# Designing a minibinder against NusB

The target is the transcription antitermination protein NusB from Shewanella oneidensis.

Target sequence: MKPSERRKARRLAVQAIYSWQLSGNNIADVEHEFLTEQSLDGVDVAYFRELFAGVATKKTQLDELIIPHLDRPIDEVSPVEKAIVRLAAYELTFRKDVPFKVAINEAIELAKAFGADESHKFVNGLLDKLVARK

Starting binder: DRRRRRLERLMERFVDRFERRARRASGGHSPRLVRIARLLRRAFDEWKAGRISLRFFLLVVKYMLRYMLLDNARRRRRRRRRRRRRRR

Backbone model:
């Protein structure tokens, strides 16, 4: 349960969610591909599996949390931004052992690393609204 | 920026090459290879549009290359097993 292993798991999970969103392929096939065809060194594999399968199986529930706080249709949100906010919404909703500040900060860092220049501002603003809506 | 445009052209040629290879190899019937080529094209379009970072696009390319290497190895092993069975 090292923080660095979970951080790597989130990073890999965003890649898997992105791939799944773009392809529309079977959840199990995408998971299998990532578990067999990617380096897993230093990855909390159980956490990766939970994040990917959790987001993919609960997409509708997660989108119901996200959509009220969007300024545009969810289909117009970039795929990498959707992957990041869906993962963060999953952690905020289903991982009580992850402090909400950690989930938001990790999502912001993913957006800085993977998204557009302004993606982290979008992610931060959205997740702030999501957490405030309790 | 001239460096950015050069990189875009190089990456586009790379993506085009992968798509052509995927179409030839599939003969129309390798769904995993076709799916991976579509992922690469879509990710390239996202990067060109500025929606993903170069870092993230290169992770997609890395995933693509690892997948293709493993797929080729699996196909060579199947061909070897079939050839050995026929010789017996």
């Amino acid at each position: 349960m090292k923080p660095s292993e979970r951080r790597k798991a989130r990073r890999l999970a965003v890649q898997a969610i992105y791939s799944w969103q773009l392809s529309g392929n079977n959840i199990a096939d995408v998971e299998h591909e990532f578990l067999t065809e990617q380096s897993l060194d230093g990855v909390d594999v159980a956490y990766f599996r939970e994040l990917f399968a959790g987001v993919a199986t609960k997409k509708t529930q997660l989108d119901e949390l996200i959509i009220p706080h969007l300024d545009r249709p969810i289909d117009e949100v970039s795929p990498v931004e959707k992957a990041i906010v869906r993962l963060a919404a999953y952690e905020l909703t289903f991982r009580k052992d992850v402090p909400f500040k950690v989930a938001i900060n990790e999502a912001i860092e993913l957006a800085k690393a993977f998204g557009a220049d302004e993606s982290h501002k979008f992610v931060n603003g959205l997740l702030d609204k999501l957490v405030a809506r309790k | 920026d001239r460096r950015r445009r050069r990189l875009e052209r190089l990456m586009e040629r790379f993506v085009d090459r992968f798509e052509r290879r995927a179409r030839r190899a599939s003969g129309g019937h390798s769904p995993r290879l076709v799916r991976i080529a579509r992922l690469l094209r879509r990710a390239f379009d996202e990067w060109k549009a500025g929606r993903i970072s170069l870092r993230f696009f290169l992770l997609v390319v890395k995933y693509m290359l690892r997948y293709m290497l493993l797929d080729n190895a699996r196909r060579r092993r199947r061909r070897r097993r079939r050839r050995r069975r026929r010789r017996r």

All structures and outcomes here are computed by a structural model, so they are plausible predictions that no experiment has checked.

## The binder's helices and connecting loop

What happens when the binder's helix 3 takes Leu59Pro and Leu70Lys? Computed binding goes down sharply against the starting design, which remains the baseline. Leu59 rests on the target's Gln15 and Phe114, and proline loses Phe114, though it adds a backbone hydrogen bond to Gln38. Lys70 trades packing on the target's Glu37 for salt bridges to Glu33 and Glu37. Proline tends to disrupt helices and is the likelier culprit, but this step cannot separate the mutations.

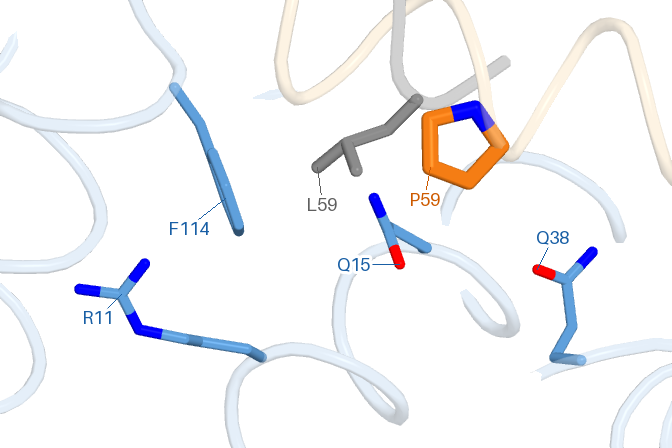
Leu59Pro near the target's Gln15, Gln38 and Phe114, with the old side chain gray, the new one orange and target residues blue. Each close-up shows one of several predicted models, with close polar atoms joined by dashes; a bond that most other predictions lack is treated as absent in the text.

How does the binder respond to Glu46Arg in helix 2 and Ile52Arg in the loop? Computed binding goes down steeply. Glu46 lies against the target's Pro79 and Ile52 against Val80, but neither arginine finds a stable partner, and the binder docks differently. Long, positive side chains may suit this nonpolar patch poorly.

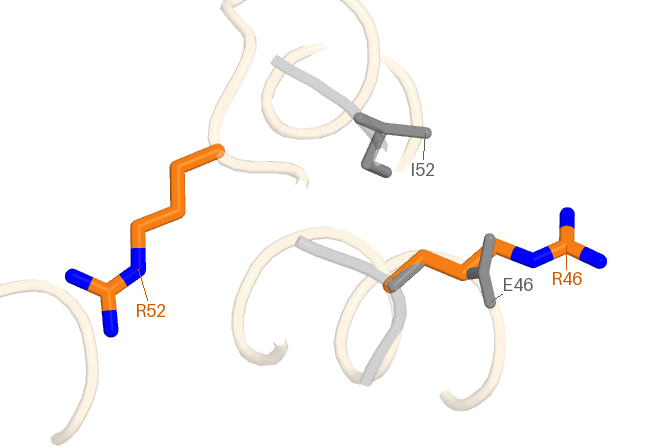
Ile52Arg and Glu46Arg, with the old binder laid onto the new pose and no target residue close enough to draw.

What about Arg42Ile in helix 2 with Ile52Phe? Computed binding goes down. Isoleucine still touches the target's Leu22 but cannot make arginine's hydrogen bond to its backbone. Phe52 keeps the target's Val80 and also reaches Tyr18, while the binder's Arg51 slips off Ser78. Extra nonpolar contact need not mean a better fit.

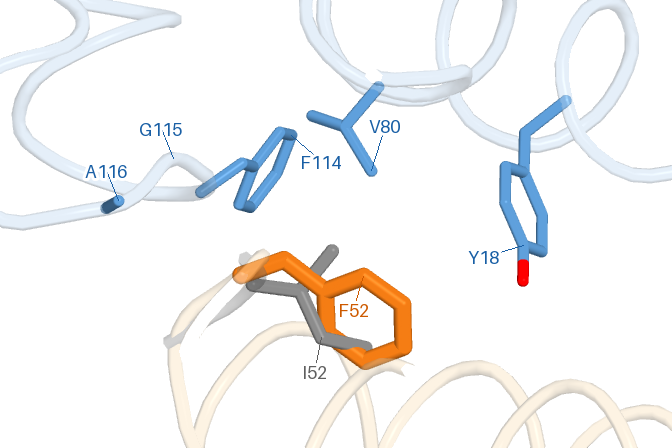
Ile52Phe beside the target's Tyr18, Val80 and Phe114.

What follows from Glu46Leu together with Tyr63Leu in helix 3? Computed binding goes down by a wide margin. Leu46 keeps the target's Pro79 and adds Tyr18. Leu63 still sits against the target's Phe34 and Gln38 but lacks the hydroxyl that bonds to Glu33. That loss is a plausible cause, although the binder's Arg51 also loses its backbone bond to the target's Ala116.

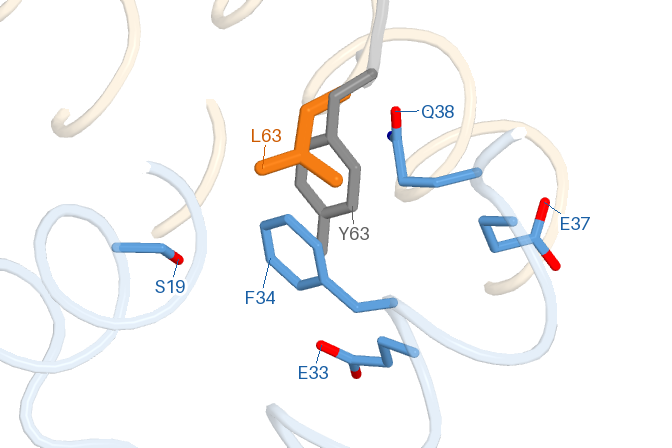
Tyr63Leu near the target's Glu33, Phe34 and Gln38.

## The target's Tyr18 and its surroundings

What do Ala43Thr in helix 2 and Val60Met in helix 3 do? Computed binding goes up, and both mutations enter the baseline. The original side chains only graze the target's Tyr18. Threonine now packs against it and forms a hydrogen bond, while the longer methionine reaches both Tyr18 and Gln15. The pair seems to fill spare room around the tyrosine, though their separate contributions are unknown.

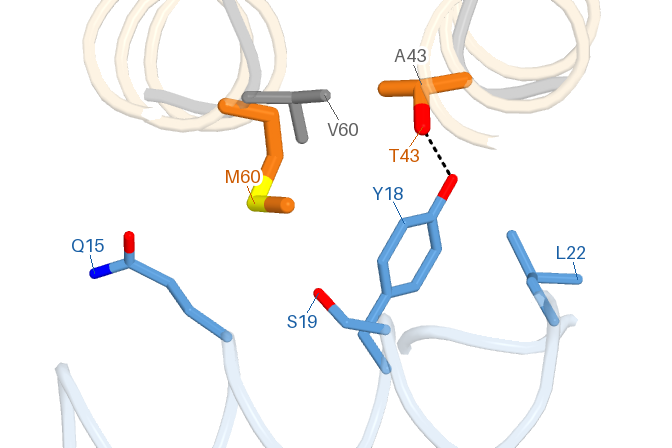
Val60Met and Ala43Thr around the target's Gln15, Tyr18 and Leu22.

How does helix 2 fare with Arg32Met and Arg42Asp? Computed binding holds about level with the new baseline, so neither is kept. Met32 replaces a salt bridge to the target's Glu33 with simple packing. Asp42 gives up the hydrogen bond to the target's Leu22 and hardly reaches the surface. Both arginines appear dispensable, which suggests that the lost bond alone does not explain the earlier drop with Arg42Ile and Ile52Phe.

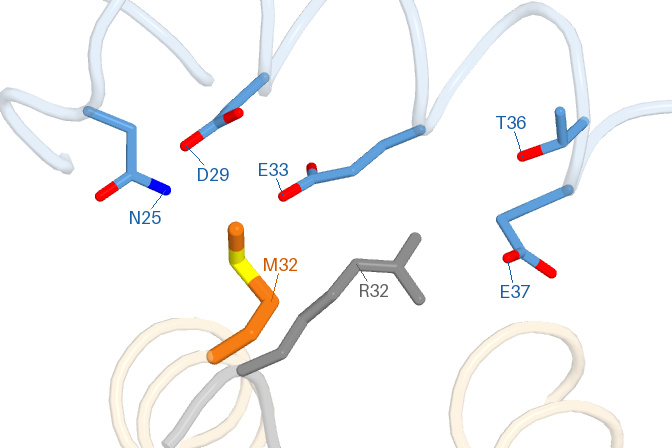
Arg32Met near the target's Asn25, Glu33 and Glu37.

What comes of Leu39Phe in helix 2 with Phe56Glu in helix 3? Computed binding goes down sharply, and the model cannot place the binder reliably, leaving the new contacts unknown. In the baseline, Leu39 touches the target's Ser19 and Leu22, and Phe56 nestles among Gln15, Tyr18, Val80 and Phe114. Burying a charge in that largely nonpolar pocket is probably costly, though extra bulk at 39 may contribute.

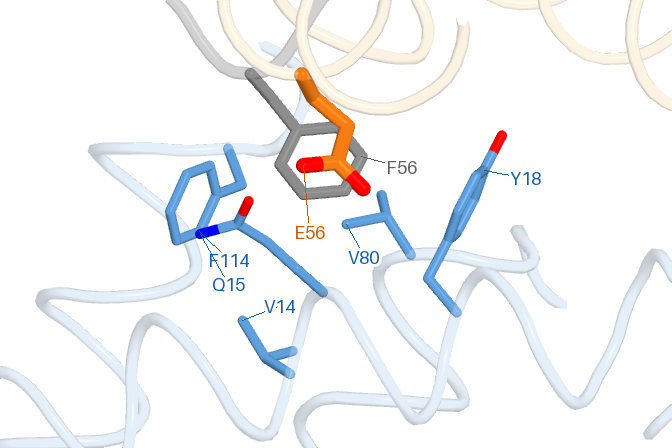
Phe56Glu with the target's Gln15, Tyr18, Val80 and Phe114.

And if helix 2 takes Leu39Val and Glu46Met? Computed binding barely moves, and the baseline stands. Valine keeps the target's Leu22 and exchanges Ser19 for Ser23. Met46 touches the target's Tyr18 and Pro79, just as Leu46 does. Its tolerance here hints that Tyr63Leu is the more damaging member of that earlier pair.

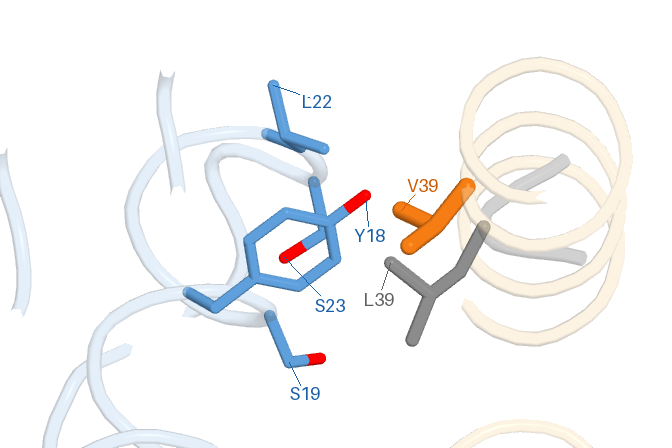
Leu39Val beside the target's Ser19, Leu22 and Ser23.

What is the effect of Arg32Ala with the loop mutation Arg51His? Computed binding is essentially unchanged. Ala32 gives up the salt bridge to the target's Glu33. His51 leaves the target's Ser78 but keeps the hydrogen bond to Ala116, which joins backbone to backbone and so needs no particular side chain.

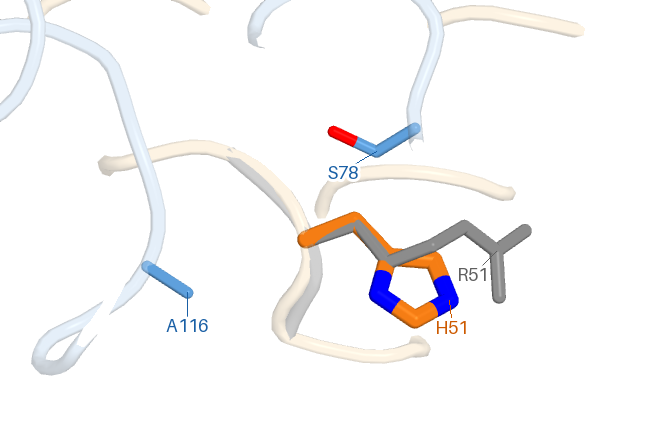
Arg51His near the target's Ser78 and Ala116.

Where do Ile52Val and Phe56Met lead? Computed binding goes down. Val52 retains the target's Val80 and picks up Tyr18. Met56 keeps the target's Gln15, Tyr18 and Phe114 but no longer reaches Val80. A flexible chain may fill this pocket less well than a flat ring, although the change at 52 could share the blame.

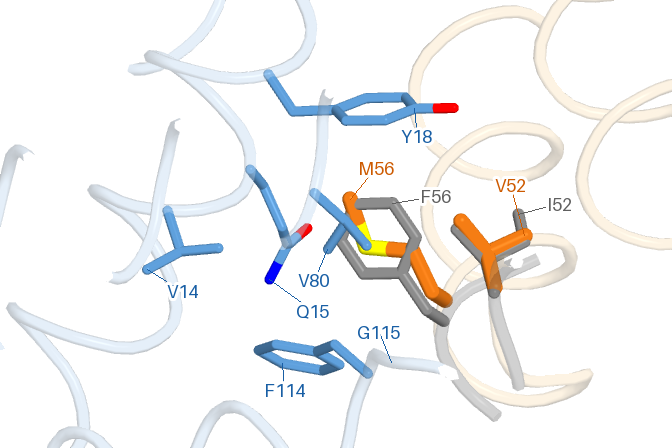
Phe56Met and Ile52Val among the target's Tyr18, Val80 and Phe114.

## The surface by the target's Gln15 and Phe114

How do Arg35Thr in helix 2 and Leu59Met compare with the baseline? Computed binding stays about the same. The short threonine loses arginine's hydrogen bond and packing with the target's Asn25, apparently at little cost. Methionine, nonpolar like leucine, preserves the contacts with the target's Gln15 and Phe114.

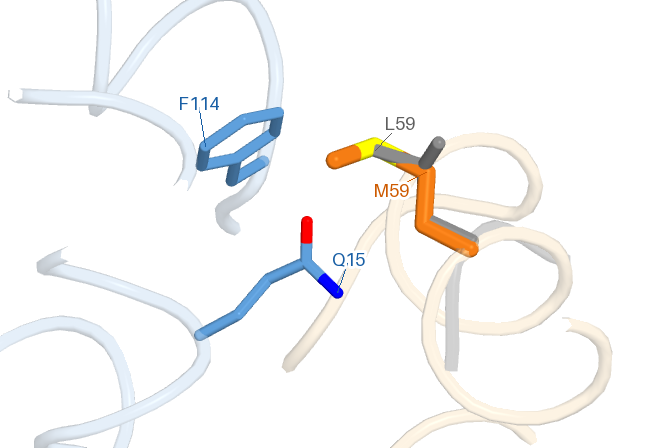
Leu59Met against the target's Gln15 and Phe114.

What changes with Glu46Gln and Leu59Arg? Computed binding shows no clear shift. Gln46 rests on the target's Pro79 as glutamate does, so the negative charge looks unnecessary. Arg59 keeps leucine's packing and adds a hydrogen bond to the target's Gln15, but it sits near the positive Arg11, and repulsion may cancel any gain.

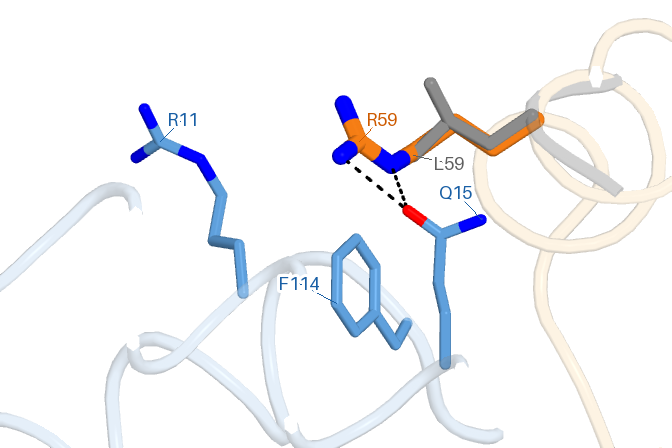
Leu59Arg near the target's Arg11, Gln15 and Phe114.

What if helix 3 carries Leu59Gln and Arg66Lys? Computed binding again stays level. Gln59 exchanges packing on the target's Gln15 and Phe114 for a hydrogen bond to Gln15. Lys66 still lies against the target's Glu37 but loses the bond to its backbone. Position 59 seems to accept varied helix-friendly residues, suggesting that any harm from proline comes through the backbone.

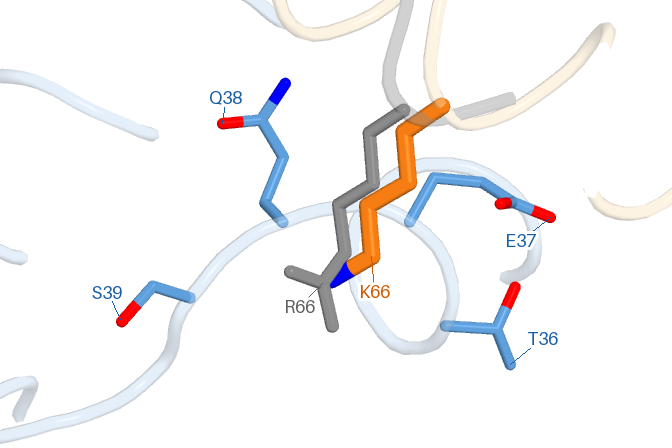
Arg66Lys beside the target's Glu37 and Gln38.

## Helix 2 and the target's Glu33 and Glu37

What results from Arg32Gln and Leu39Asp? Computed binding is little changed. Gln32 has no lasting contact to replace the salt bridge with the target's Glu33. Asp39, like valine, touches the target's Leu22 and Ser23 instead of Ser19 and Leu22. Tolerance of a charge suggests that this position is partly exposed to water.

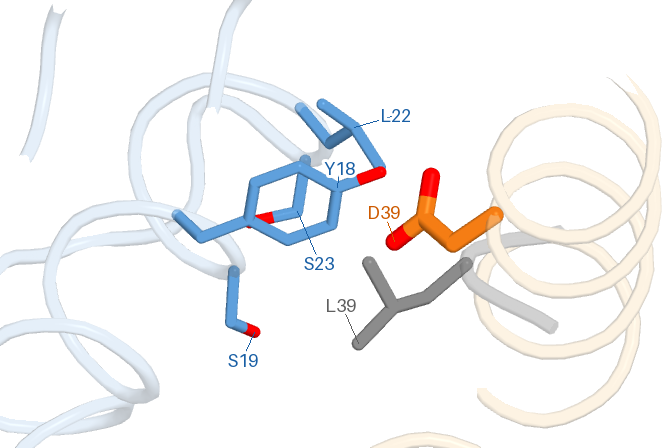
Leu39Asp near the target's Ser19, Leu22 and Ser23.

How does the design take Thr43Trp with the loop mutation Gly50Leu? Computed binding goes down. Tryptophan still packs against the target's Tyr18 but loses threonine's hydrogen bond. The binder's Arg35 and Arg42 lose theirs too, perhaps because the large ring nudges helix 2. Leu50, like glycine, only brushes the target's Ala116.

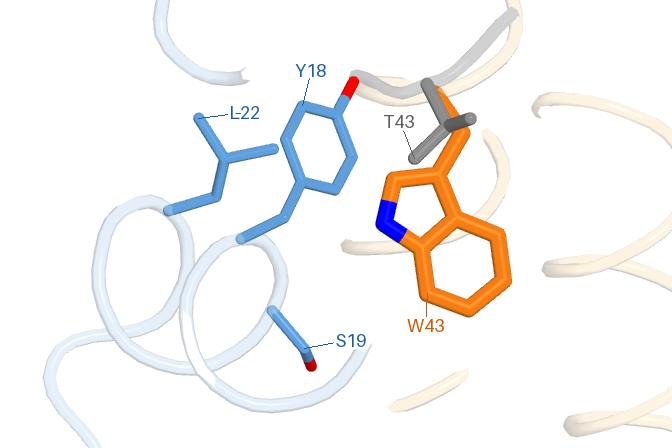
Thr43Trp beside the target's Tyr18, Ser19 and Leu22.

What does Gly50Leu do when paired with Arg32Ile? Computed binding remains near the baseline, and neither mutation is kept. Ile32 loses the salt bridge to the target's Glu33, and Leu50 again hardly meets Ala116. Since Gly50Leu is tolerated here, Thr43Trp is the likelier cause of the previous step's drop.

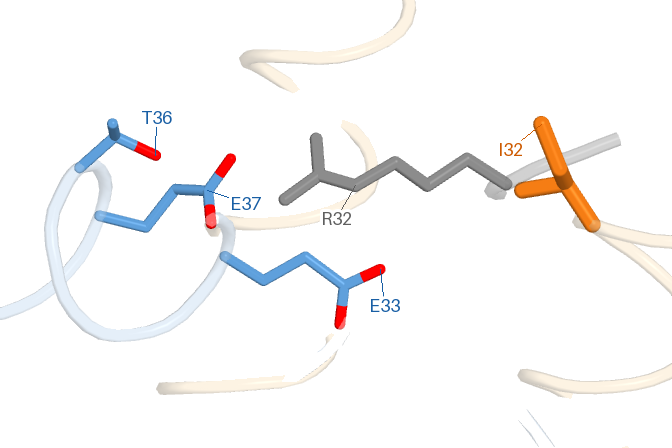
Arg32Ile near the target's Glu33, Thr36 and Glu37.

What happens with Tyr67Arg and Leu70Ala in helix 3? Computed binding goes up, and both mutations join the baseline. Tyr67 rests on the target's Glu37, whereas arginine lies along both Glu33 and Glu37 and forms a salt bridge with Glu33. Ala70 largely withdraws from Glu37, and the binder's Arg66 gains a hydrogen bond to the target's Gln38. Positive charge plausibly suits this acidic patch better than bulky, mostly nonpolar groups, though neither mutation is tested alone.

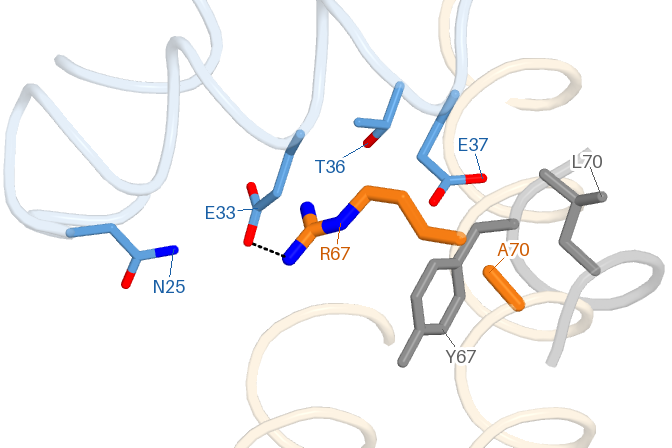
Tyr67Arg and Leu70Ala near the target's Glu33 and Glu37.

## What NusB wants from a binder

The best design carries Ala43Thr, Val60Met, Tyr67Arg and Leu70Ala. Its computed binding is far above that of the start, and its interface is modelled with confidence.

Final binder: DRRRRRLERLMERFVDRFERRARRASGGHSPRLVRIARLLRRTFDEWKAGRISLRFFLLMVKYMLRRMLADNARRRRRRRRRRRRRRR

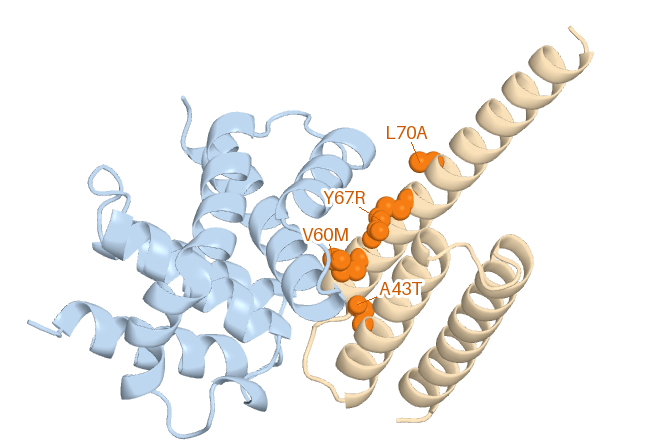
The whole final complex, with the target pale blue, the binder pale orange and side chains that differ from the start as orange spheres.

The predictions favor a close fit around the target's Gln15, Tyr18, Val80 and Phe114. On the binder, that means an aromatic ring at 56, isoleucine at 52, and a small hydrogen-bonding threonine at 43 paired with a long, nonpolar methionine at 60. The loop's Arg51 and Ser53, the latter never varied, hold the target's backbone from Ala113 to Ala116.

At the target's Glu33 and Glu37, the predictions favor a tyrosine at binder position 63, with its hydroxyl, and a positive arginine at 67 together with a small residue at 70. Binder positions 32, 35, 39, 42, 46, 50, 51, 59 and 66 each accept some substitutions, without a clear gain.

The changes to avoid, as far as paired mutations can show, are proline within helix 3, a charge or a flexible chain at 56, arginines at 46 and 52, other replacements for Ile52, leucine at 63 and a bulky ring at 43.